Biochemist: The target is an anti-sigma factor antagonist from Armatimonadota, possibly just one domain of it.

Its sequence is: MNAAQLTVNNRPTDKGALIEAVGEVDLTTVGQLREPVLEAVNNGSKSAVIVDLSRVDFIDSAGLALLVEARKRLAPDARPLHILLTPGRQPERVLRLGRFDTIMNLAYDFADIA

The starting binder is an antibody Fv: VH: EVQLQQSGAELVKPGASVKLSCTASGFDIAGYPMHWVKQRPEQGLEWIGRIVPSIGLTKYDPKFQGKATITADTSSNTAYLQLSSLTSEDTAVYYCARLGEDAYWGQGTTLTVSS VL: DIVLTQSQKFMSTSVGDRVSVTCKASQNIDDYFAWYQQKPGQSPKALIYSATNRESGVPDRFTGSGSGTDFTLTISNVQSEDLAEYFCQQSAAYPWTFGGGTKLEIK

This is the structural model for those sequences.
Amino acid sequence: MNAAQLTVNNRPTDKGALIEAVGEVDLTTVGQLREPVLEAVNNGSKSAVIVDLSRVDFIDSAGLALLVEARKRLAPDARPLHILLTPGRQPERVLRLGRFDTIMNLAYDFADIA
Amino acid sequence: EVQLQQSGAELVKPGASVKLSCTASGFDIAGYPMHWVKQRPEQGLEWIGRIVPSIGLTKYDPKFQGKATITADTSSNTAYLQLSSLTSEDTAVYYCARLGEDAYWGQGTTLTVSS
Amino acid sequence: DIVLTQSQKFMSTSVGDRVSVTCKASQNIDDYFAWYQQKPGQSPKALIYSATNRESGVPDRFTGSGSGTDFTLTISNVQSEDLAEYFCQQSAAYPWTFGGGTKLEIK
């Protein structure tokens, strides 16, 4: 049985800090995503945080909780949280079922991010 | 094999409307934003807009707001471009495309608007 | 709108040569950038995505380079079938825009 794997890269963009994840986000991997996400959140700038889940095949409640935590930390400074998604994949479905589209910005390509 | 098959050439009069189709095979359009692009010889390539077919979410170049309407039917795996109030400026080749990583273009549909 | 400028509209080269097609963006677009090839009478074909990544099936003689505002498509060992128009495209902001094209003639 293969363990869940996650690769995370982060870099600045004109629209904010971009955290790119590839693979699966679950209890065993979420720490790899948490560290760069919270680092971007805690940087004292007005820029957005962009979490790219478009190459993520699976996200569980641990991953969703991280996104909620990030959103809560960004809200006092009115800093946007954007989530990049691929249509029809599991992360999009669970985010829309959980009504995350009402509390954070869901995008389908980089140009959706204002 | 991924393929985007577009509807045949159209000859229409000014003021009419037309609906062009783009049917995908080898992939499910519900999983990809689908784009429409206009090409005229001296104007080059112009992006019209795109749709996220699974949820019907569209974006348009402001120049095509009111002119173009993009729709999709995931059950028939087909995207559509409707152009209204046609003028000679709408004479062009229209492409549907899946863009980004692993991009594919349809063969194009020639639209001629002639009085 | 982000303007993409391909300053050379026409280029002529010979089989076996190395040629470079350039594209300049009016503002920073990071690597949200692609190259397309359109042969006479055909639809565009994708060559490069994300500025530097070759699409599947594209020969390794096609190389994309650059980021930010200055981008280059290099064709090494040009072949007769490379006769085409080459377009750049940005996907960083709506509306997505294309360069004006560079027509490559093979002698």

Where does it sit?

Structural biologist: Every structure and outcome here comes from computational prediction, not measurement. Numbering is sequential along each chain; H: and L: mark the heavy and light chains, and unprefixed residues are the target's. The heavy chain covers loop residues P87, Y108 and D109 and helical D112. The light chain meets the strand and loop from R11 to K15, and the stretch from D109 to D112.

Biochemist: Would H:P33->W + L:Y32->F make the binder better?

Structural biologist: H:P33 in CDR-H1 rests on P87, and L:Y32 in CDR-L1 on F110. Probably not; the prediction is far worse. No reliable pose emerges. Tryptophan may be too bulky for proline's place, though the changes aren't separated.

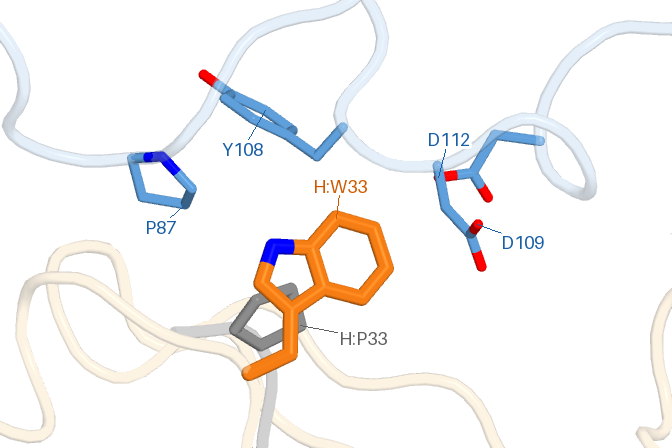
H:P33->W near P87, Y108 and D109, with the old side chain gray, the new orange and target residues blue. The close-ups each come from a single predicted structure, whose polar contacts are dashed; the text follows the consensus of the predictions, so the two can differ.

Biochemist: Could H:G31->R + H:P33->S + L:A92->K weaken the interaction?

Structural biologist: H:G31 grazes T86 and P87, H:P33 lies on P87, and L:A92 in CDR-L3 makes a backbone hydrogen bond to K15. Yes, weakening is predicted. L:K92 gains a salt bridge to D14, but H:R31 approaches R89 and R93, and serine hardly reaches P87. Repulsion and lost packing may outweigh the gain.

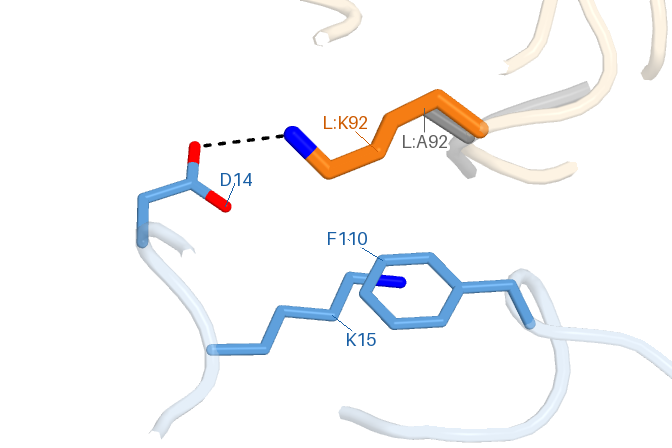
L:A92->K beside D14, K15 and F110.

Biochemist: Is the binder worse after L:D30->E + L:E55->Q + L:A92->Y?

Structural biologist: L:D30 lies against T13, L:E55 has no lasting contact, and L:A92 has its backbone bond to K15. No, it is predicted to bind better, and becomes the best design so far. The longer L:E30 forms a salt bridge with R11, despite nearing the negative D14. L:Y92 keeps the backbone bond and lays its ring against K15 and F110. Both plausibly help; L:Q55 stays out of contact.

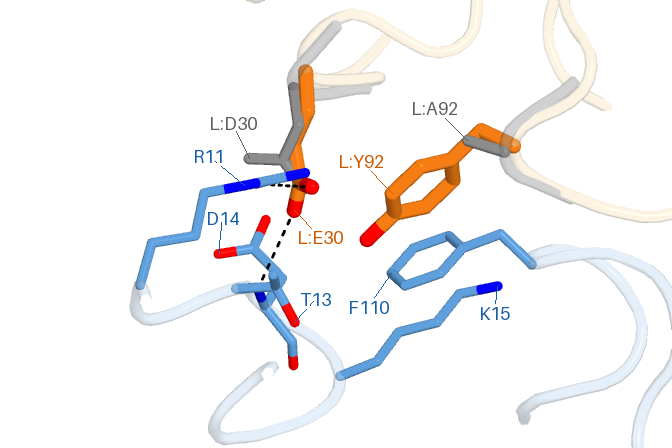
L:D30->E + L:A92->Y with R11, T13, D14, K15 and F110.

Biochemist: With those kept, would H:G31->K + H:P33->F improve it?

Structural biologist: The glycine skims T86 and P87, and the proline sits on P87. Probably not; it is modelled as far worse, without a dependable pose. A second aromatic at H:33 suggests crowding, but lysine could contribute.

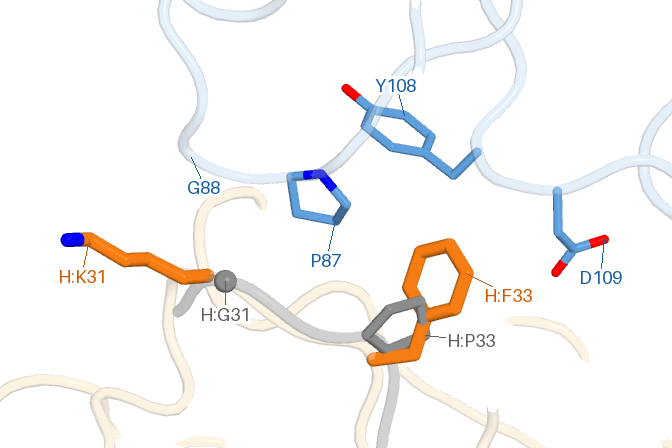
H:P33->F + H:G31->K near P87, G88, Y108 and D109.

Biochemist: Could H:Y32->I + H:L57->N + L:Y32->R weaken binding?

Structural biologist: H:Y32 brushes P87, H:L57 in CDR-H2 contacts Y108, and L:Y32 now hydrogen-bonds to R11 while touching F110. Yes, weaker binding is expected. Neither new heavy-chain residue holds a contact, L:R32 puts positive charge beside R11, and a salt bridge from H:E101 to R55 disappears. Which matters most is unclear.

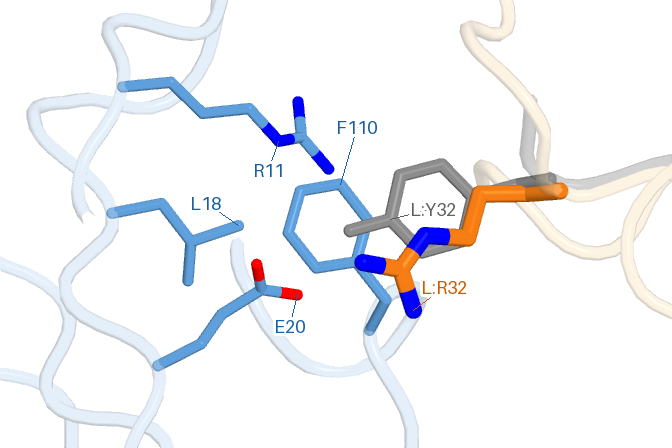
L:Y32->R near R11, L18 and F110.

Biochemist: Does H:P33->K + L:E30->R + L:Y94->R leave it worse than the best design so far?

Structural biologist: H:P33 meets P87, L:E30 pairs with R11, and L:Y94 covers A111 and hydrogen-bonds to D112. Yes, it is predicted to bind worse. H:K33 and L:R94 form salt bridges to D109 and D112 respectively, but L:R30 confronts R11, and L:W96 loses its packing on D109. The new charge pairs apparently cannot compensate.

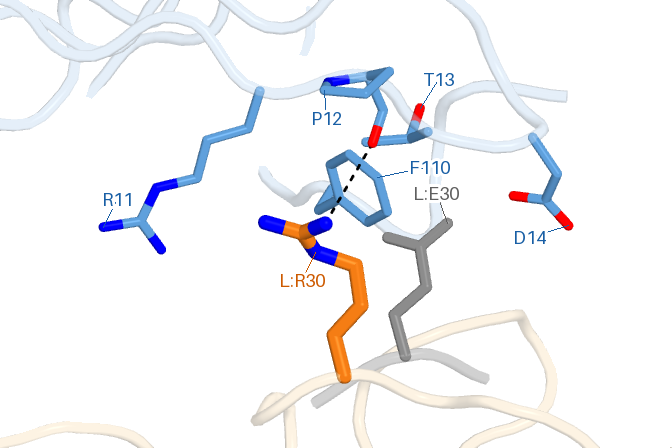
L:E30->R beside R11, P12, T13 and D14.

Biochemist: Would H:A30->T + H:S54->R make it better?

Structural biologist: Both old residues only skim P87 and G88, with H:S54 in CDR-H2 also brushing E92. Probably, yes; the prediction improves, making this the best design so far. H:R54 reaches helical E92 with a salt bridge. That seems the likelier cause, since H:T30 remains peripheral.

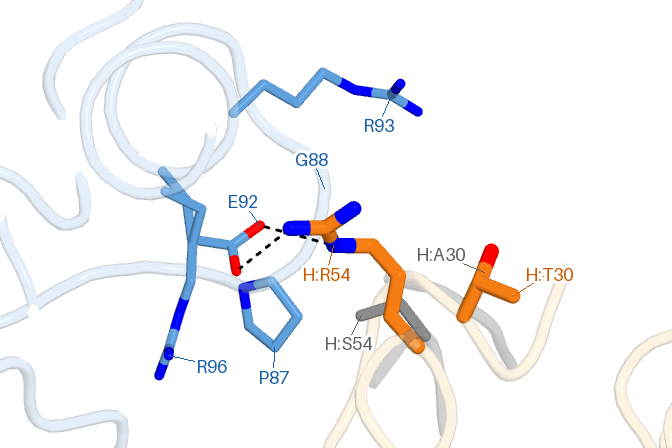
H:S54->R + H:A30->T near P87, G88, E92, R93 and R96.

Biochemist: Building on that, could L:E30->Q + L:A93->R weaken it?

Structural biologist: L:E30 pairs with R11 and touches T13, while L:A93 just brushes A111. Unlikely; predicted binding stays similar, and neither change is kept. L:Q30 hydrogen-bonds to R11, whose salt bridge passes to L:D31. L:R93 pairs with D14 but sits near the positive K15. Gains and losses may cancel.

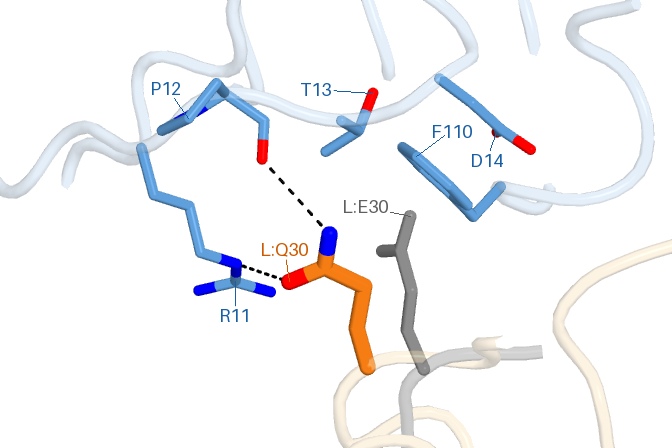
L:E30->Q near R11, P12 and T13.

Biochemist: Is it a worse binder with H:T30->N + L:S91->V + L:Y94->P?

Structural biologist: H:T30 skims P87 and G88, L:S91 skims A111, and L:Y94 engages A111 and D112. Yes, it is predicted to be far worse, with no trustworthy pose. Proline cannot supply tyrosine's hydrogen bond and might reshape CDR-L3, so I suspect it most.

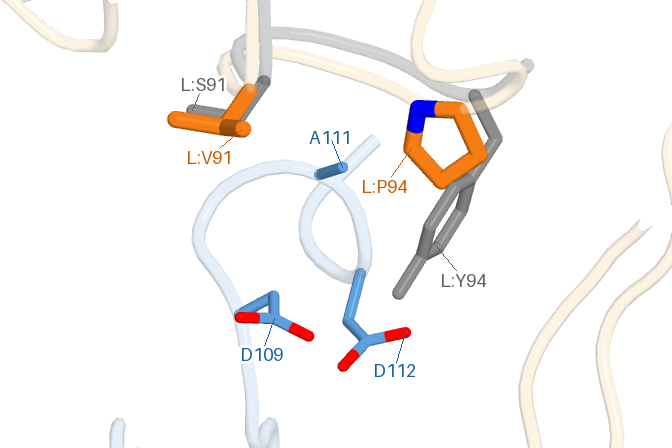
L:Y94->P + L:S91->V laid onto the earlier design's pose, near D109, A111 and D112.

Biochemist: Would H:P33->V + H:L57->I + L:Y32->F help?

Structural biologist: The old residues lie against P87, Y108 and F110 respectively, and L:Y32 also bonds to R11. Probably not; the prediction looks unchanged. Valine makes only light contact, isoleucine keeps Y108, and phenylalanine keeps F110 while L:D31 pairs with R11. The tyrosine hydroxyl seems dispensable, which points to tryptophan as the first mutant's problem.

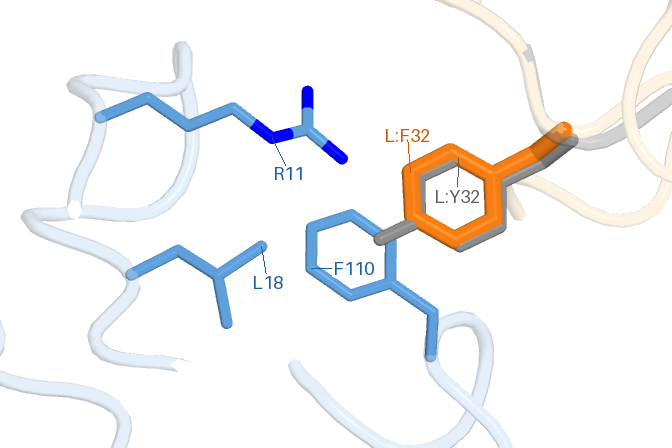
L:Y32->F beside R11, L18 and F110.

Biochemist: Could H:R50->I + H:I55->T + L:Y32->F weaken the interaction?

Structural biologist: In CDR-H2, H:R50 forms a salt bridge with D112, and H:I55 nestles against R96 and Y108. L:Y32 meets R11 and F110. Yes, a large weakening is predicted, and the pose becomes uncertain. Phenylalanine was just tolerated, so the lost charge or reduced nonpolar bulk in CDR-H2 is the likelier cause.

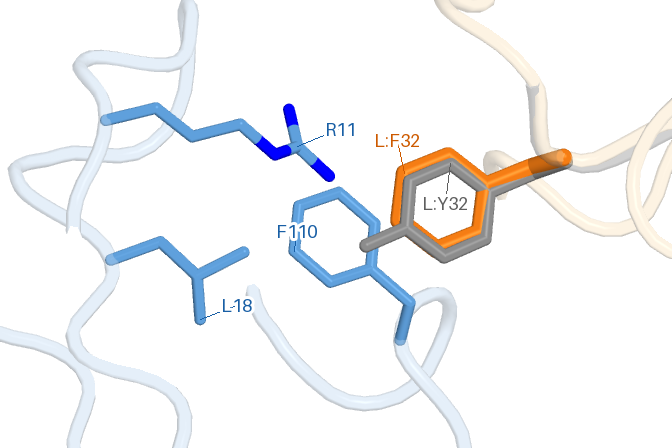
L:Y32->F laid onto the earlier design's pose, near R11, L18 and F110.

Biochemist: Is the binder worse after H:Y32->F + H:R50->W?

Structural biologist: H:Y32 hardly contacts P87, while H:R50 pairs with D112. Yes, it is modelled as far worse, with no convincing placement. Removing a peripheral hydroxyl seems mild beside replacing an aspartate's positive partner with a bulky neutral ring.

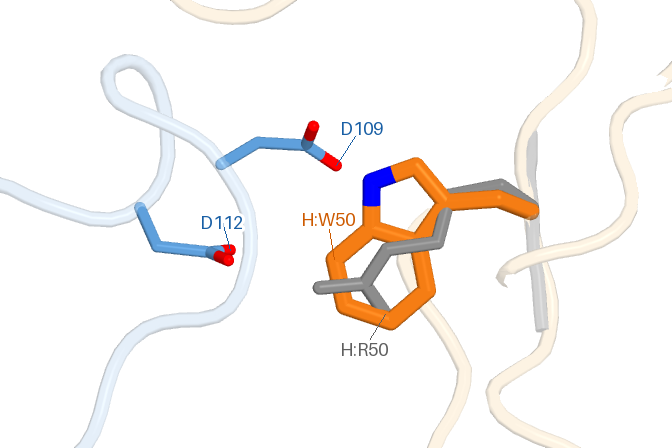
H:R50->W laid onto the earlier design's pose, near D109 and D112.

Biochemist: Would H:T30->V + H:R50->I + H:I55->V improve things?

Structural biologist: H:T30 brushes P87 and G88, H:R50 holds D112, and H:I55 touches R96 and Y108. Probably not; the prediction is far worse, again without a reliable pose. The valines are conservative substitutions, so suspicion falls on losing arginine.

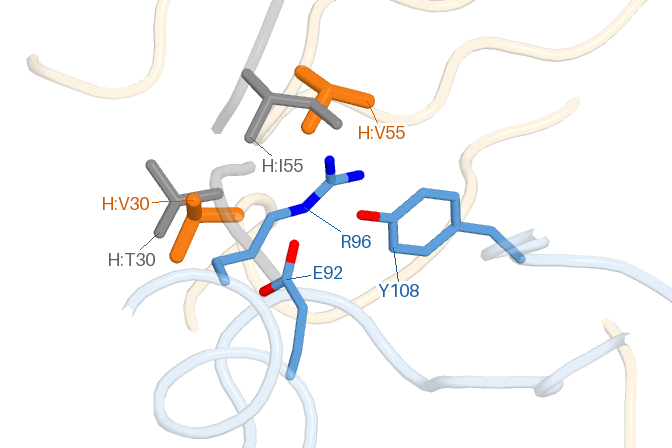
H:I55->V + H:T30->V with E92, R96 and Y108.

Biochemist: Could H:Y32->L + H:I55->Y weaken it?

Structural biologist: H:Y32 grazes P87, and H:I55 lies against R96 and Y108. Yes, predicted binding is far weaker. H:Y55 keeps those partners and adds a hydrogen bond to E92, while H:L57 loses Y108 and H:L32 still grazes P87. The ring may displace its neighbors, but the contacts don't explain so large a drop.

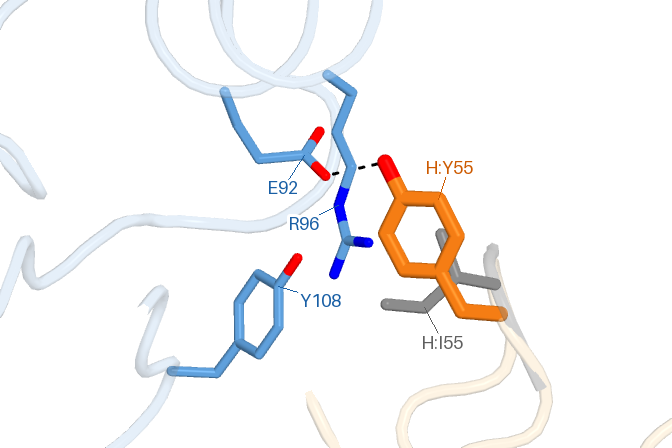
H:I55->Y beside E92, R96 and Y108.

Biochemist: Does H:T30->K + H:R50->L make a worse binder?

Structural biologist: H:T30 sits at the fringe by P87 and G88, and H:R50 pairs with D112. Yes, far worse in the prediction, with no credible pose. Every mutant lacking H:R50 behaves this way whatever accompanies it, which implicates the arginine without isolating it.

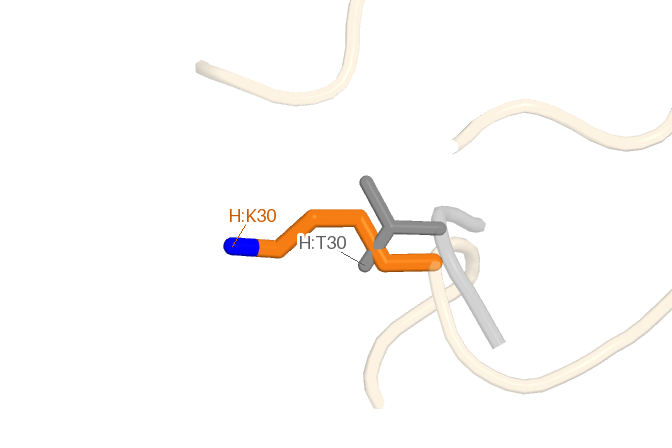
H:T30->K, with no target residue close enough to be drawn.

Biochemist: Would H:R54->K + L:Y92->I make it better?

Structural biologist: H:R54 pairs with E92, and L:Y92 covers K15 and F110. Probably not; it is expected to be far worse. Lysine keeps the charge but misses E92, merely brushing R93. Isoleucine retains F110 and the backbone bond but loses the packing on K15. Arginine's reach and tyrosine's broad face may both matter.

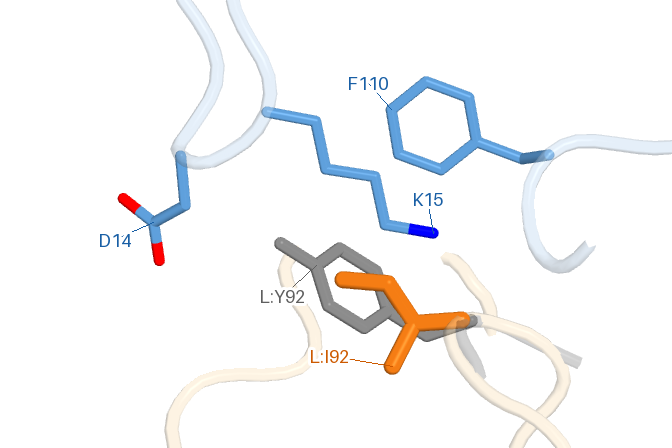
L:Y92->I near D14, K15 and F110.

Biochemist: Could H:T30->A + H:R54->T weaken binding?

Structural biologist: H:T30 skims P87 and G88, and H:R54 has its salt bridge to E92. Yes, it is predicted to weaken. Alanine makes the same faint contacts, whereas H:T54 scarcely reaches E92, so the missing bridge is the likely cost.

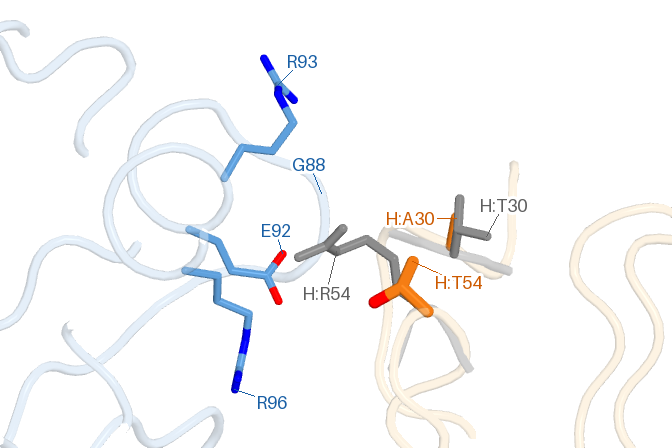
H:R54->T + H:T30->A near G88, E92, R93 and R96.

Biochemist: Is it worse after H:L57->V + L:D31->E + L:Y32->R?

Structural biologist: H:L57 touches Y108, L:D31 only brushes R11, and L:Y32 meets R11 and F110. No, predicted binding is about the same. Valine leaves Y108, and L:R32 keeps F110 but sits near R11. L:E31 forms a salt bridge with R11, perhaps offsetting the repulsion; the earlier L:R32 mutant lacked this change.

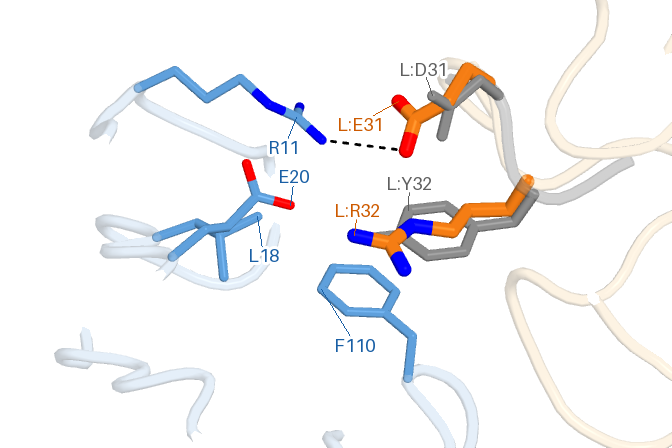
L:Y32->R + L:D31->E near R11, L18 and F110.

Biochemist: Which design is best overall?

Structural biologist: The one carrying L:D30->E + L:E55->Q + L:A92->Y + H:A30->T + H:S54->R. It is predicted to bind far better than the start, with a confidently modelled interface.

Its sequence is: VH: EVQLQQSGAELVKPGASVKLSCTASGFDITGYPMHWVKQRPEQGLEWIGRIVPRIGLTKYDPKFQGKATITADTSSNTAYLQLSSLTSEDTAVYYCARLGEDAYWGQGTTLTVSS VL: DIVLTQSQKFMSTSVGDRVSVTCKASQNIEDYFAWYQQKPGQSPKALIYSATNRQSGVPDRFTGSGSGTDFTLTISNVQSEDLAEYFCQQSYAYPWTFGGGTKLEIK

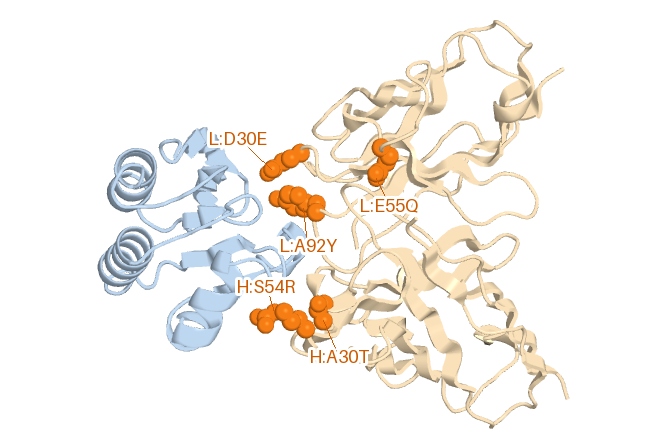
The final complex, with the target pale blue, the binder pale orange and side chains differing from the start as orange spheres.

Biochemist: What does this target want from a binder?

Structural biologist: The predictions favor arginines at H:50 and H:54, facing D112 and E92. They favor compact nonpolar residues around P87 and Y108: proline or valine at H:33, H:V52 and H:I55, with more latitude at H:57. On the light chain, they favor an acidic partner for R11, such as L:E30, and aromatics: L:Y92 on K15 and F110, tyrosine or phenylalanine at L:32, L:Y94 at A111 and D112, and L:W96 on D109 and A111.

They disfavor large rings at H:33 or H:55, replacing either arginine, proline at L:94, and uncompensated positive charge near R11, R89 or R93. Since every mutant combines changes, these preferences remain inferences.